# Antibody Fv replacements at the helix and loop surface of ClpS

The binder covered a mixed surface on ClpS, the ATP-dependent Clp protease adapter protein of Desulfotalea psychrophila. Helices supplied a hydrophobic patch with acidic side chains nearby, while adjoining loops offered backbone groups and aromatic rings.

Target sequence: MTEDKQQSDSATIDDIETREPPMYRVLIHNDDYTSMDFVVAILMQIFSKTEAVAEEIMLTVHSSEVGVAGLYTHEIAETKVAIVHQLAEQNEFPLRCSLEKE

Starting antibody Fv: VH: EVQLLESGGGLVQPGGSLRLSCAASGFTFSSYAMSWVRQAPGKGLEWVSSINDDGSSTYYADSVKGRFTISRDNSKNTLYLQMNSLRAEDTAVYYCARIEQTDYKGHGGMDVWGQGTTVTVSS VL: QAVLTQPASLSASPGASASLTCTLRSGIIVLFARIYWYQQKPGSPPQYLLRYFLDSYKQQGSGVPSRFSGSKDASANAGILLISGLQSEDEADYYCMIANPKARVFGGGTKLTVL

A model of the two together, with the target as the first chain:
């Protein structure tokens, strides 16, 4: 938690201001080999989506080449991308994620 | 009624060749990927090979790669397995199987099986 | 380590339930796998029973009774075939299978005896 302060000539900190770090969208990209089931499982297990939402995102990835898996701080987003890439490699899928600053 | 009927099995010496056929009926053959699965006497199921719907992609188990060739003739509704350089360990019942249509990425399992045809490789 | 491991045999009484396991090797996580199940009776070809990925992503084979069902045990890294209300006709070999475009891999099979 970060308190922000109002600019003032006095030594008062009556205003409390919270800064949030920059947020990043995690993007999931379509490919010709990764199973649709795997994408649903990734979205549920790694990105905490409900089954219905995971299916909707998966169908978007298939039809539009990219879907948004979630919004996170940079460090968390990078960690989730790395985990997804590790799981994909273990299952011999070429699935890729990327980051996009919001 | 969906049916798959294998033929072409028999007794062959090691190093010999044999061609299996699988006649398909009751479904649009050209819309389905197909597979060969074998079962040695008293043993479990072993996947051998698969081919996509138009024949443009083929896949083989390591144990048969370079010796077996899967093919299909969609105009005759027939799947083939050309088996060359046969070995005693190729002795099995060979099943033709249809791969179900479940997604666009080729991860289906087999939903329809033939009766099987027996291949015996023995000197 | 085999890709899929099944116990060689299992016995259960008529009317009871049997739980057949299919354990995936380390490195393959069952939560990400679609698991196919097949039944084979002596002298007959295999028959497709069902596939299971999630409850909303499952399919019963044509004519397969609803007493056959699939599930997963994540803590054991295993797929499960549950057969409830066992009948003598359920005595058979049962195989699990996983697939991708390049390969299909079967478990070693479980012989179910109904006593």
């Amino acid at each position: 938690m970060t308190e922000d302060k109002q600019q003032s000539d006095s030594a008062t900190i009556d205003d409390i201001e919270t800064r949030e770090p920059p947020m990043y969208r995690v993007l999931i990209h379509n490919d010709d080999y990764t199973s649709m089931d795997f994408v649903v499982a990734i979205l549920m297990q790694i990105f905490s989506k409900t089954e219905a939402v995971a299916e909707e995102i998966m169908l978007t990835v298939h039809s539009s080449e990219v879907g948004v898996a979630g919004l996170y701080t940079h460090e968390i987003a990078e960690t989730k991308v790395a985990i997804v890439h590790q799981l994909a490699e273990q299952n011999e899928f070429p699935l890729r994620c990327s980051l996009e600053k919001e | 009624e969906v049916q798959l009927l294998e033929s072409g099995g028999g007794l062959v010496q090691p190093g010999g060749s044999l061609r299996l056929s699988c006649a398909a009926s009751g479904f649009t053959f050209s819309s389905y990927a197909m597979s060969w699965v074998r079962q040695a006497p008293g043993k479990g199921l072993e996947w051998v090979s698969s081919i996509n719907d138009d024949g443009s992609s083929t896949y083989y188990a390591d144990s048969v790669k370079g010796r077996f060739t899967i093919s299909r003739d969609n105009s005759k509704n027939t799947l083939y397995l050309q088996m060359n350089s046969l070995r005693a360990e190729d002795t099995a019942v060979y099943y033709c199987a249809r791969i179900e249509q479940t997604d666009y990425k080729g991860h289906g399992g087999m939903d329809v099986w033939g009766q099987g045809t027996t291949v015996t490789v023995s000197s | 380590q085999a890709v899929l491991t099944q116990p060689a045999s299992l016995s259960a009484s008529p009317g009871a339930s049997a739980s057949l396991t299919c354990t995936l090797r380390s490195g393959i996580i069952v939560l990400f796998a679609r698991i196919y199940w097949y039944q084979q009776k002596p002298g007959s070809p295999p028959q497709y029973l069902l596939r299971y990925f999630l409850d909303s992503y499952k399919q019963q084979g044509s004519g397969v009774p609803s007493r056959f069902s699939g599930s997963k045990d994540a803590s054991a890294n295993a797929g499960i075939l549950l057969i409830s209300g066992l009948q003598s006709e359920d005595e058979a070999d049962y195989y699990c299978m996983i697939a991708n475009p390049k390969a299909r891999v079967f478990g070693g099979g479980t012989k179910l005896t109904v006593l």

All structures were modelled, and every gain, loss or tie in binding was computed rather than measured. Binder residues carry HC (heavy chain) or LC (light chain) and are numbered sequentially along each chain; unprefixed residues belong to the target.

In the starting design, the first lead, CDR-H3 met the loop from Asn30 to Ser35 and the neighbouring Met36. The light chain lay across the helices, where LC Arg34 formed a salt bridge with Asp37.

## HC K105P, LC L54S and LC N100G

Against the target, this triple mutant was predicted to perform far worse than the current lead. HC Lys105 had hydrogen-bonded to Asn30 and the Asp31 backbone, LC Leu54 had rested on Met44, and LC Asn100 had lacked a steady partner. The mutant could not be placed reliably. Proline cannot donate lysine's hydrogen bonds, which may have contributed.

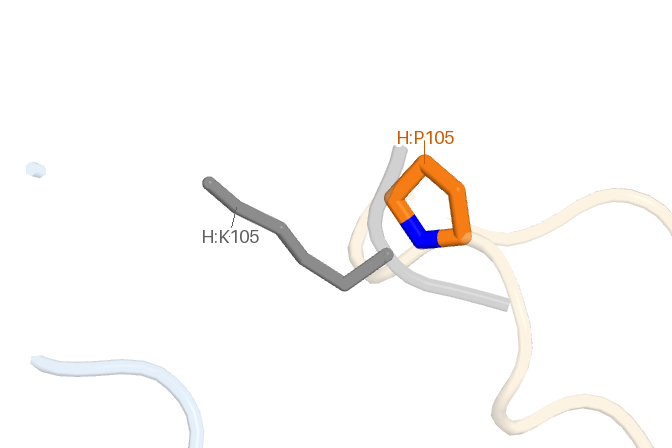
HC K105P is shown with the earlier binder overlaid on the new pose, the old side chain gray and the new one orange, and no target residue (blue in other close-ups) near enough to draw. The close-ups each come from a single predicted structure, whose polar contacts are dashed; the description keeps to bonds found in a majority of the models.

## LC F53N, LC L54K and LC S56N

With these CDR-L2 replacements, the modelled binder underperformed the current lead by a wide margin. LC Phe53 had lain against Asp37 and Ala41, LC Leu54 had contacted Met44, and LC Ser56 had hydrogen-bonded to Glu51. No dependable complex emerged, perhaps because two nonpolar side chains facing the helix became polar together.

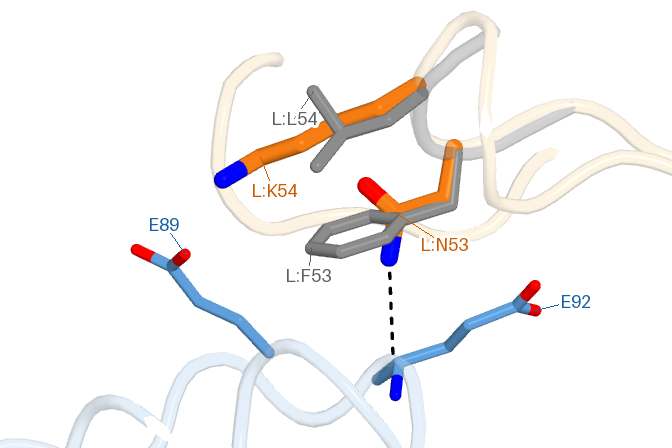
LC F53N and LC L54K are shown with Glu89 and Glu92, the earlier binder overlaid on the new pose.

## HC Y104R

The CDR-H3 replacement HC Y104R left predicted binding about as it was. Tyrosine had packed against Met36 and His62, whereas arginine only grazed His62. New contacts from HC Lys105 to Ser35 and from LC Pro101 to Phe93 may have offset the loss. The lead stayed unchanged.

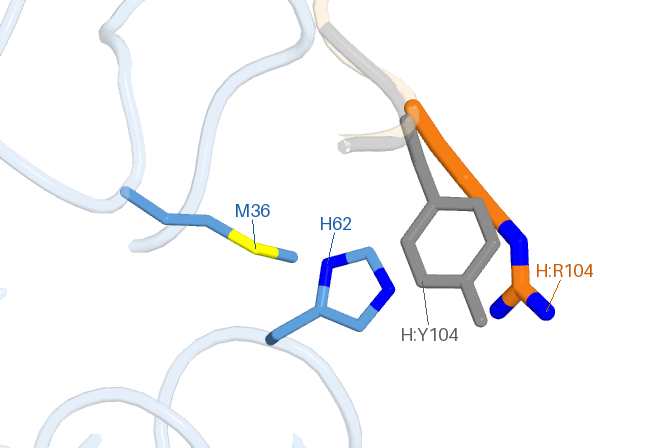
HC Y104R is shown beside Met36 and His62.

## HC K105N, LC I29Y and LC F32I

Once these replacements were made, the predicted interaction was severely undermined. LC Phe32 had nestled among Phe38, Ala41, Ile42, Gln45 and Leu87, while LC Ile29 had skimmed Leu87 and Gln90. Isoleucine might fill the ring's space poorly, and asparagine lacks the reach of HC Lys105, but without a reliable pose neither explanation could be checked.

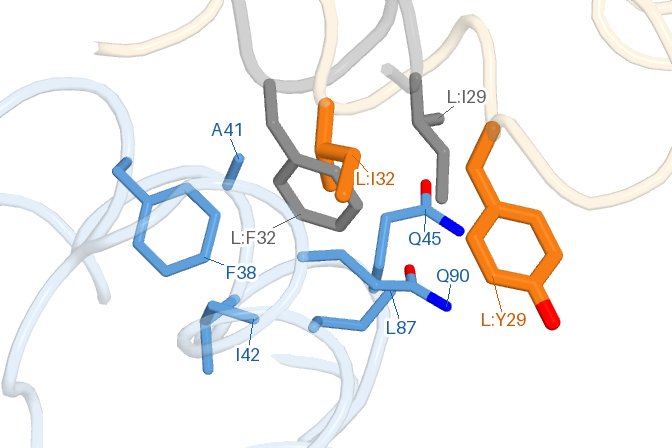
LC F32I and LC I29Y are shown with Phe38, Ala41, Ile42, Gln45, Leu87 and Gln90.

## HC D103F, HC H107T and LC F53W

After these replacements, the binder was expected to hold the target far more loosely than the current lead did. HC Asp103 had contacted Met36, HC His107 had hydrogen-bonded to the target's loop backbone, and LC Phe53 had covered Asp37 and Ala41. The mutant's placement was uncertain, and no single replacement could be blamed.

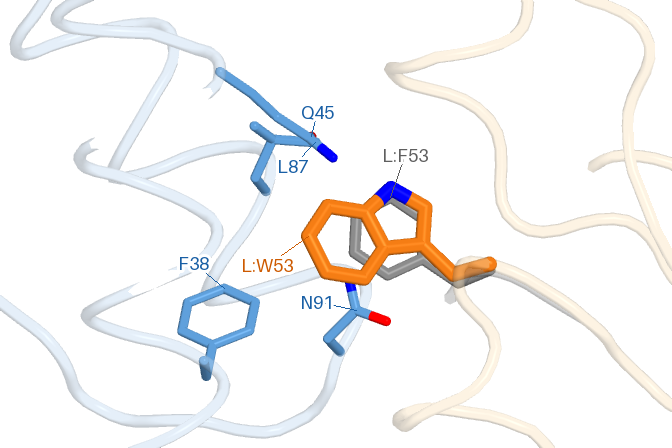
LC F53W is shown with Phe38, Gln45, Leu87 and Asn91, the earlier binder overlaid on the new pose.

## HC I99L

The HC I99L form was predicted to perform on a par with the current lead and was not kept. Neither isomer made steady contact with the target. Elsewhere, LC Pro101 gained a backbone hydrogen bond to Tyr33 and contact with Phe93, while HC His107 lost its packing against Ser35 and Phe93, apparently an even trade.

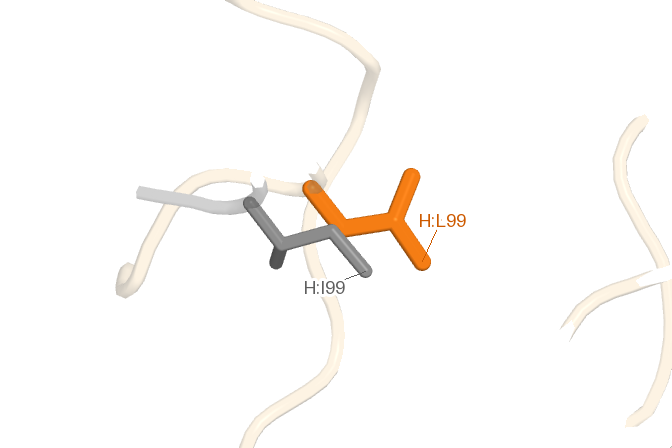
HC I99L is shown with no target residue close enough to draw.

## LC G27S

With LC G27S, the modelled binder performed like the current lead, which stayed in place. Glycine and serine both merely brushed Gln90 from CDR-L1, so the added hydroxyl found no evident partner. LC Tyr57 lost its hydrogen bond to Glu55 without an apparent net cost.

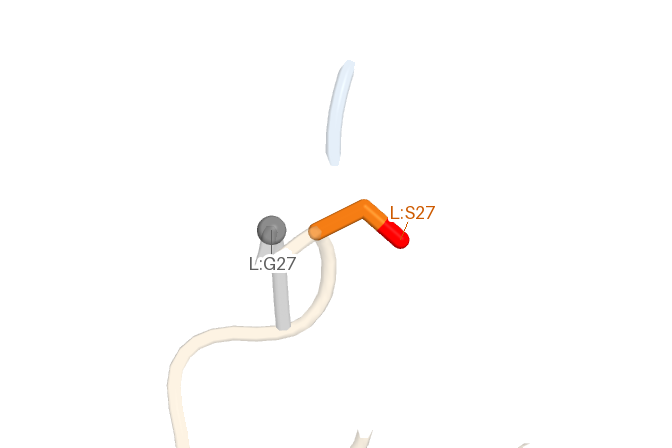
LC G27S is shown with no target residue in drawing range.

## HC H107I

The CDR-H3 replacement HC H107I strengthened predicted binding, and this mutant became the current lead. Histidine had hydrogen-bonded to the backbones of Tyr33 and Ser35 and packed against Ser35 and Phe93. Isoleucine kept only the Phe93 contact, but HC Lys105 now reached Ser35, and LC Asn100 and LC Pro101 met Glu92. A branched hydrocarbon plausibly suited the phenyl ring while letting neighbouring residues settle closer.

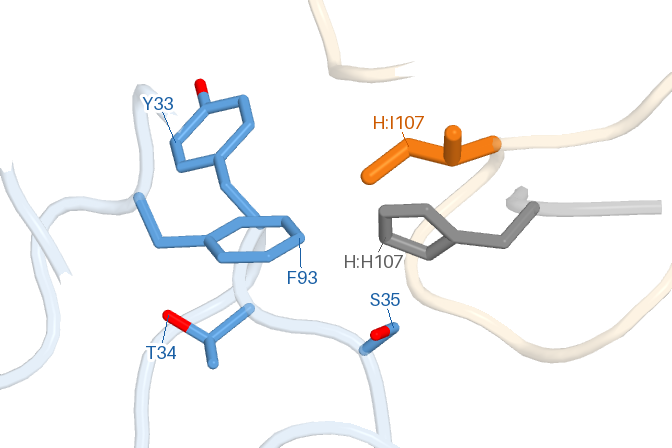
HC H107I is shown with Tyr33, Thr34, Ser35 and Phe93.

## HC K105Q, LC L54S and LC N100G

Once this set was introduced, the computed interaction was greatly weakened. HC Lys105 had run along Asp32 through Ser35 while bonding to Asn30 and the Asp31 backbone. LC Leu54 had lightly touched Val40, Met44 and Glu51, and LC Asn100 had leaned on Glu92. No trustworthy pose resulted. Losing a positive charge beside the acidic loop was one possible cause.

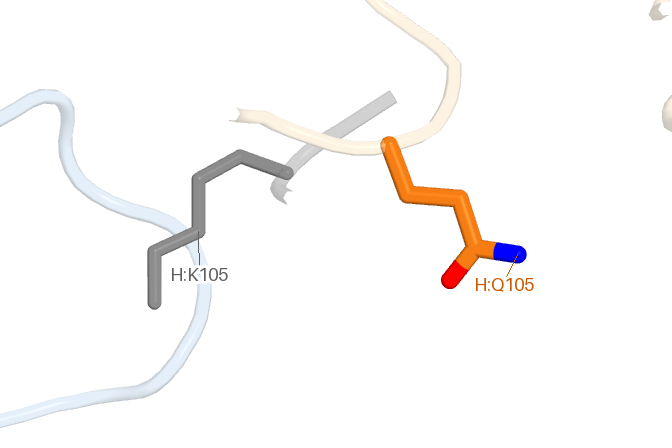
HC K105Q is shown with the earlier binder overlaid on the new pose and no target residue near enough to draw.

## HC K105M, HC I107Y and LC L54M

After these replacements, the binder's predicted hold was far looser than the current lead's. Methionine resembles HC Lys105 in shape but lacks the amine that had bonded to the loop. Tyrosine added bulk where HC Ile107 had met Phe93, and LC Leu54 had made only glancing contacts. The complex was too uncertain to separate these effects.

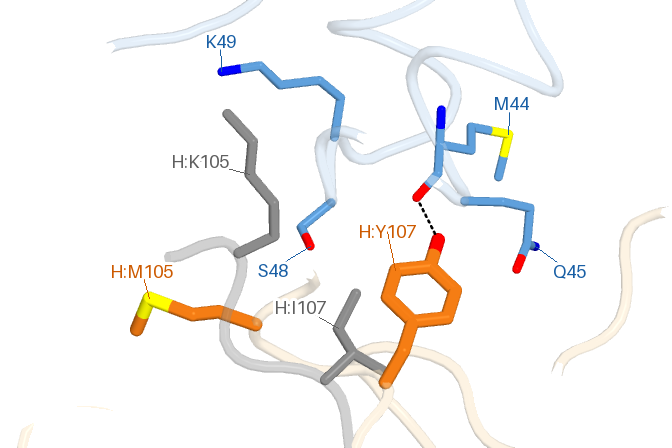
HC K105M and HC I107Y are shown with Met44, Gln45, Ser48 and Lys49, the earlier binder overlaid on the new pose.

## LC L31H

Against the target, the LC L31H form was computed to be about level with the current lead. Leucine had only grazed Ala41 and Gln45; histidine packed against both and hydrogen-bonded to the Ala41 backbone. Hydrogen bonds also appeared from HC Tyr104 to His62 and from the LC Ser56 backbone to Glu51, while HC Lys105 left Ser35. The added contacts did not explain the tie, and the replacement was not kept.

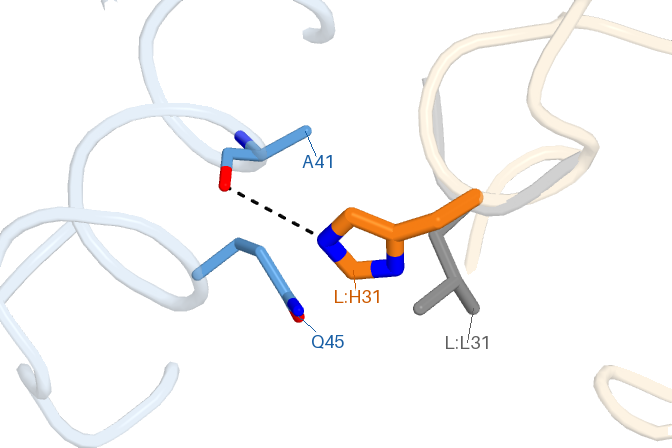
LC L31H is shown beside Ala41 and Gln45.

## LC L31Y

With LC L31Y, the binder was predicted to outperform the current lead, and it took that place. Tyrosine lay against Ala41 and Gln45, although HC Lys105 lost contact with Tyr33. Its broad ring may have covered the helix better than leucine, at a lower cost in shed water than histidine's smaller, more polar ring.

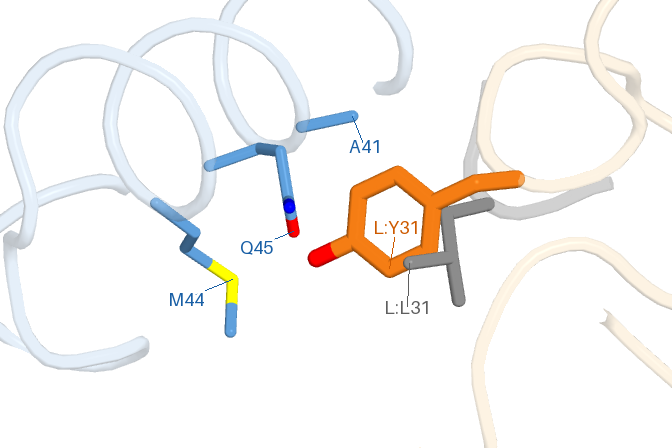
LC L31Y is shown with Ala41, Met44 and Gln45.

## LC G27S, LC S56K and LC K102N

These light-chain replacements left predicted binding essentially unchanged and were not carried forward. LC Lys56 exchanged serine's hydrogen bond to Glu51 for packing against Glu51 and Glu55 and a salt bridge with the latter. LC Asn102 reduced a salt bridge with Glu92 to a hydrogen bond, and LC Ser27, like glycine, only skimmed Gln90. The charge pairing gained may have balanced the one lost.

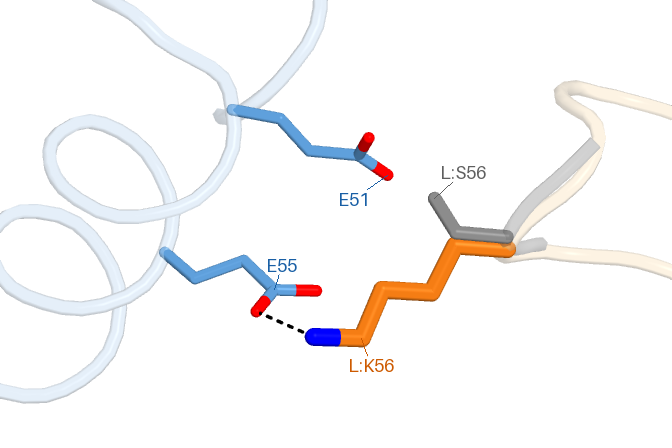
LC S56K is shown with Glu51 and Glu55.

## HC Y104R, LC N100G and LC P101G

Once these replacements were made, the predicted interaction was greatly strengthened, and all three passed into the current lead. Where tyrosine had contacted Met36 and His62, HC Arg104 lay along Asp32, Tyr33 and Thr34, hydrogen-bonding to Asn30 and the backbones of Asp31 and Thr34. It appeared to take over from HC Lys105, which lost its contacts with Asp31 and Asp32.

In CDR-L3, the glycines gave up packing against Tyr33, Glu92 and Phe93. LC Gly100 just brushed Asn91 and Glu92, but LC Gly101 bonded backbone to backbone with Asn91, and the backbones of LC Lys102 and LC Ala103 bonded to Glu92. Because HC Y104R alone had been neutral in the starting design, the gain probably depended on the more flexible CDR-L3 or on the combined changes.

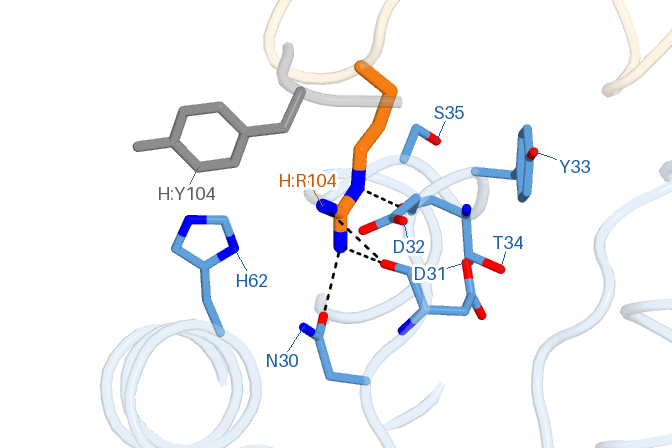
HC Y104R is shown with Asn30 through Ser35 and His62, the earlier binder overlaid on the new pose.

## LC I28N

After LC I28N, the binder was expected to hold on about as tightly as the current lead, which was retained. Isoleucine had made no steady contact, and asparagine scarcely reached Gln90. LC Tyr31 gained a hydrogen bond to Gln45 without evident benefit.

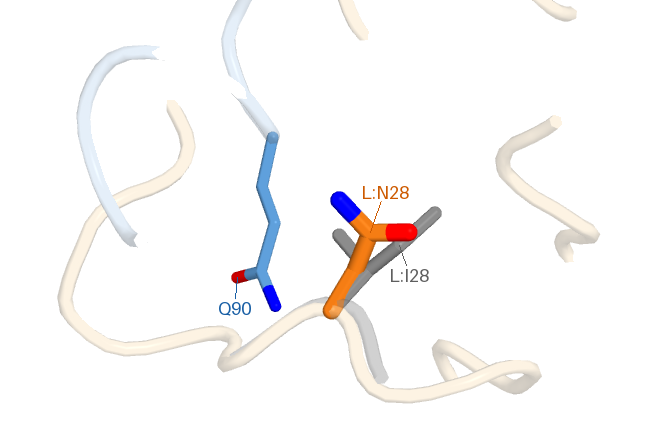
LC I28N is shown beside Gln90.

## HC R104K, LC Y31V and LC G101Y

This mutant was predicted to perform worse than the current lead and was set aside. HC Lys104 kept arginine's hydrogen-bond partners but lost the packing against Thr34, and LC Val31 reached Gln45 but no longer Ala41. LC Tyr101 contacted Tyr33 and Glu92 in place of the backbone bond with Asn91. HC Ile107 shifted from Phe93 to Ser35, and the bonds from LC Tyr57 to Glu55 and from the LC Lys102 backbone to Glu92 disappeared. These scattered losses plausibly added up.

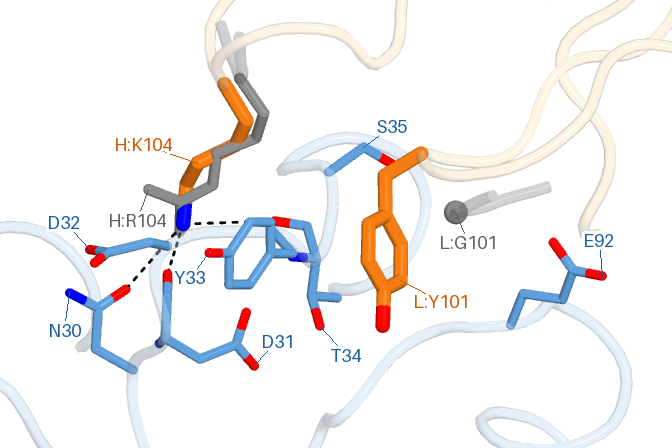
HC R104K and LC G101Y are shown with Asn30 through Ser35 and Glu92.

## HC D103S, LC F53I and LC G101H

With these replacements, the modelled binder fell far short of the current lead. HC Asp103 had packed against Met36 and bonded to its backbone, LC Phe53 had covered Asp37, Phe38 and Ala41, and LC Gly101 had bonded to Asn91. No reliable arrangement was found, possibly because separate parts of the interface were disturbed at once.

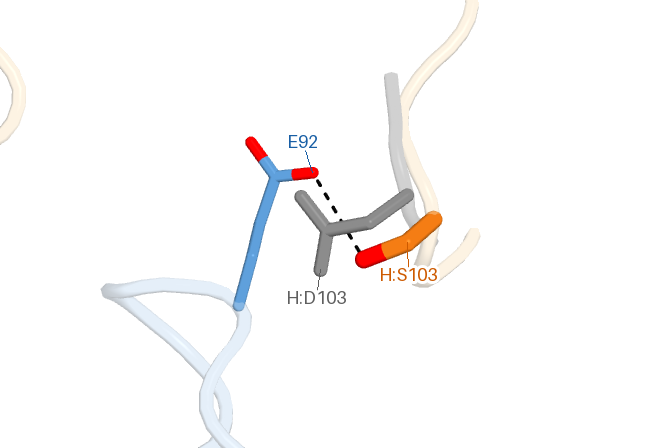
HC D103S is shown with Glu92, the earlier binder overlaid on the new pose.

## HC Y104R and H107I with LC L31Y, N100G and P101G

The design carrying these five replacements ranked best overall, with a confidently modelled interface and predicted binding far better than at the start.

Final sequence: VH: EVQLLESGGGLVQPGGSLRLSCAASGFTFSSYAMSWVRQAPGKGLEWVSSINDDGSSTYYADSVKGRFTISRDNSKNTLYLQMNSLRAEDTAVYYCARIEQTDRKGIGGMDVWGQGTTVTVSS VL: QAVLTQPASLSASPGASASLTCTLRSGIIVYFARIYWYQQKPGSPPQYLLRYFLDSYKQQGSGVPSRFSGSKDASANAGILLISGLQSEDEADYYCMIAGGKARVFGGGTKLTVL

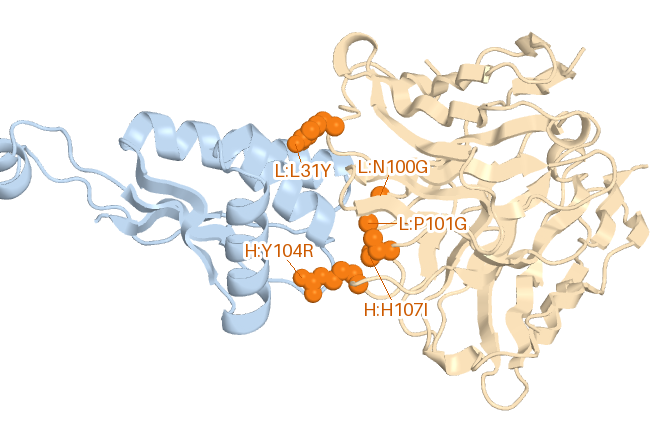
The whole final complex is shown with the target pale blue, the binder pale orange and side chains that differ from the start as orange spheres.

At the loop from Asn30 to Thr34, the predictions favored a long, positively charged hydrogen-bond donor, finally HC Arg104, with HC Asp103 next to it engaging Met36. Against Phe93 they preferred nonpolar isoleucine to histidine at HC 107. Near Asn91 and Glu92, they favored backbone hydrogen bonding with glycines at LC 100 and LC 101, a pair tested only alongside HC Arg104.

On the helices, the favored design placed aromatic rings at LC 31, LC 32 and LC 53 around Ala41, with tyrosine the best residue tried at LC 31. LC Arg34, LC Ser56 and LC Tyr57 supplied charge or hydroxyl groups for Asp37, Glu51 and Glu55, respectively.

Single replacements at HC 99, LC 27 and LC 28 offered no predicted gain. The predictions argued against leaving the acidic loop without a positive partner, and against replacing HC Asp103, LC Phe32, LC Phe53 or LC Leu54, although these cautions all came from mutants with several replacements.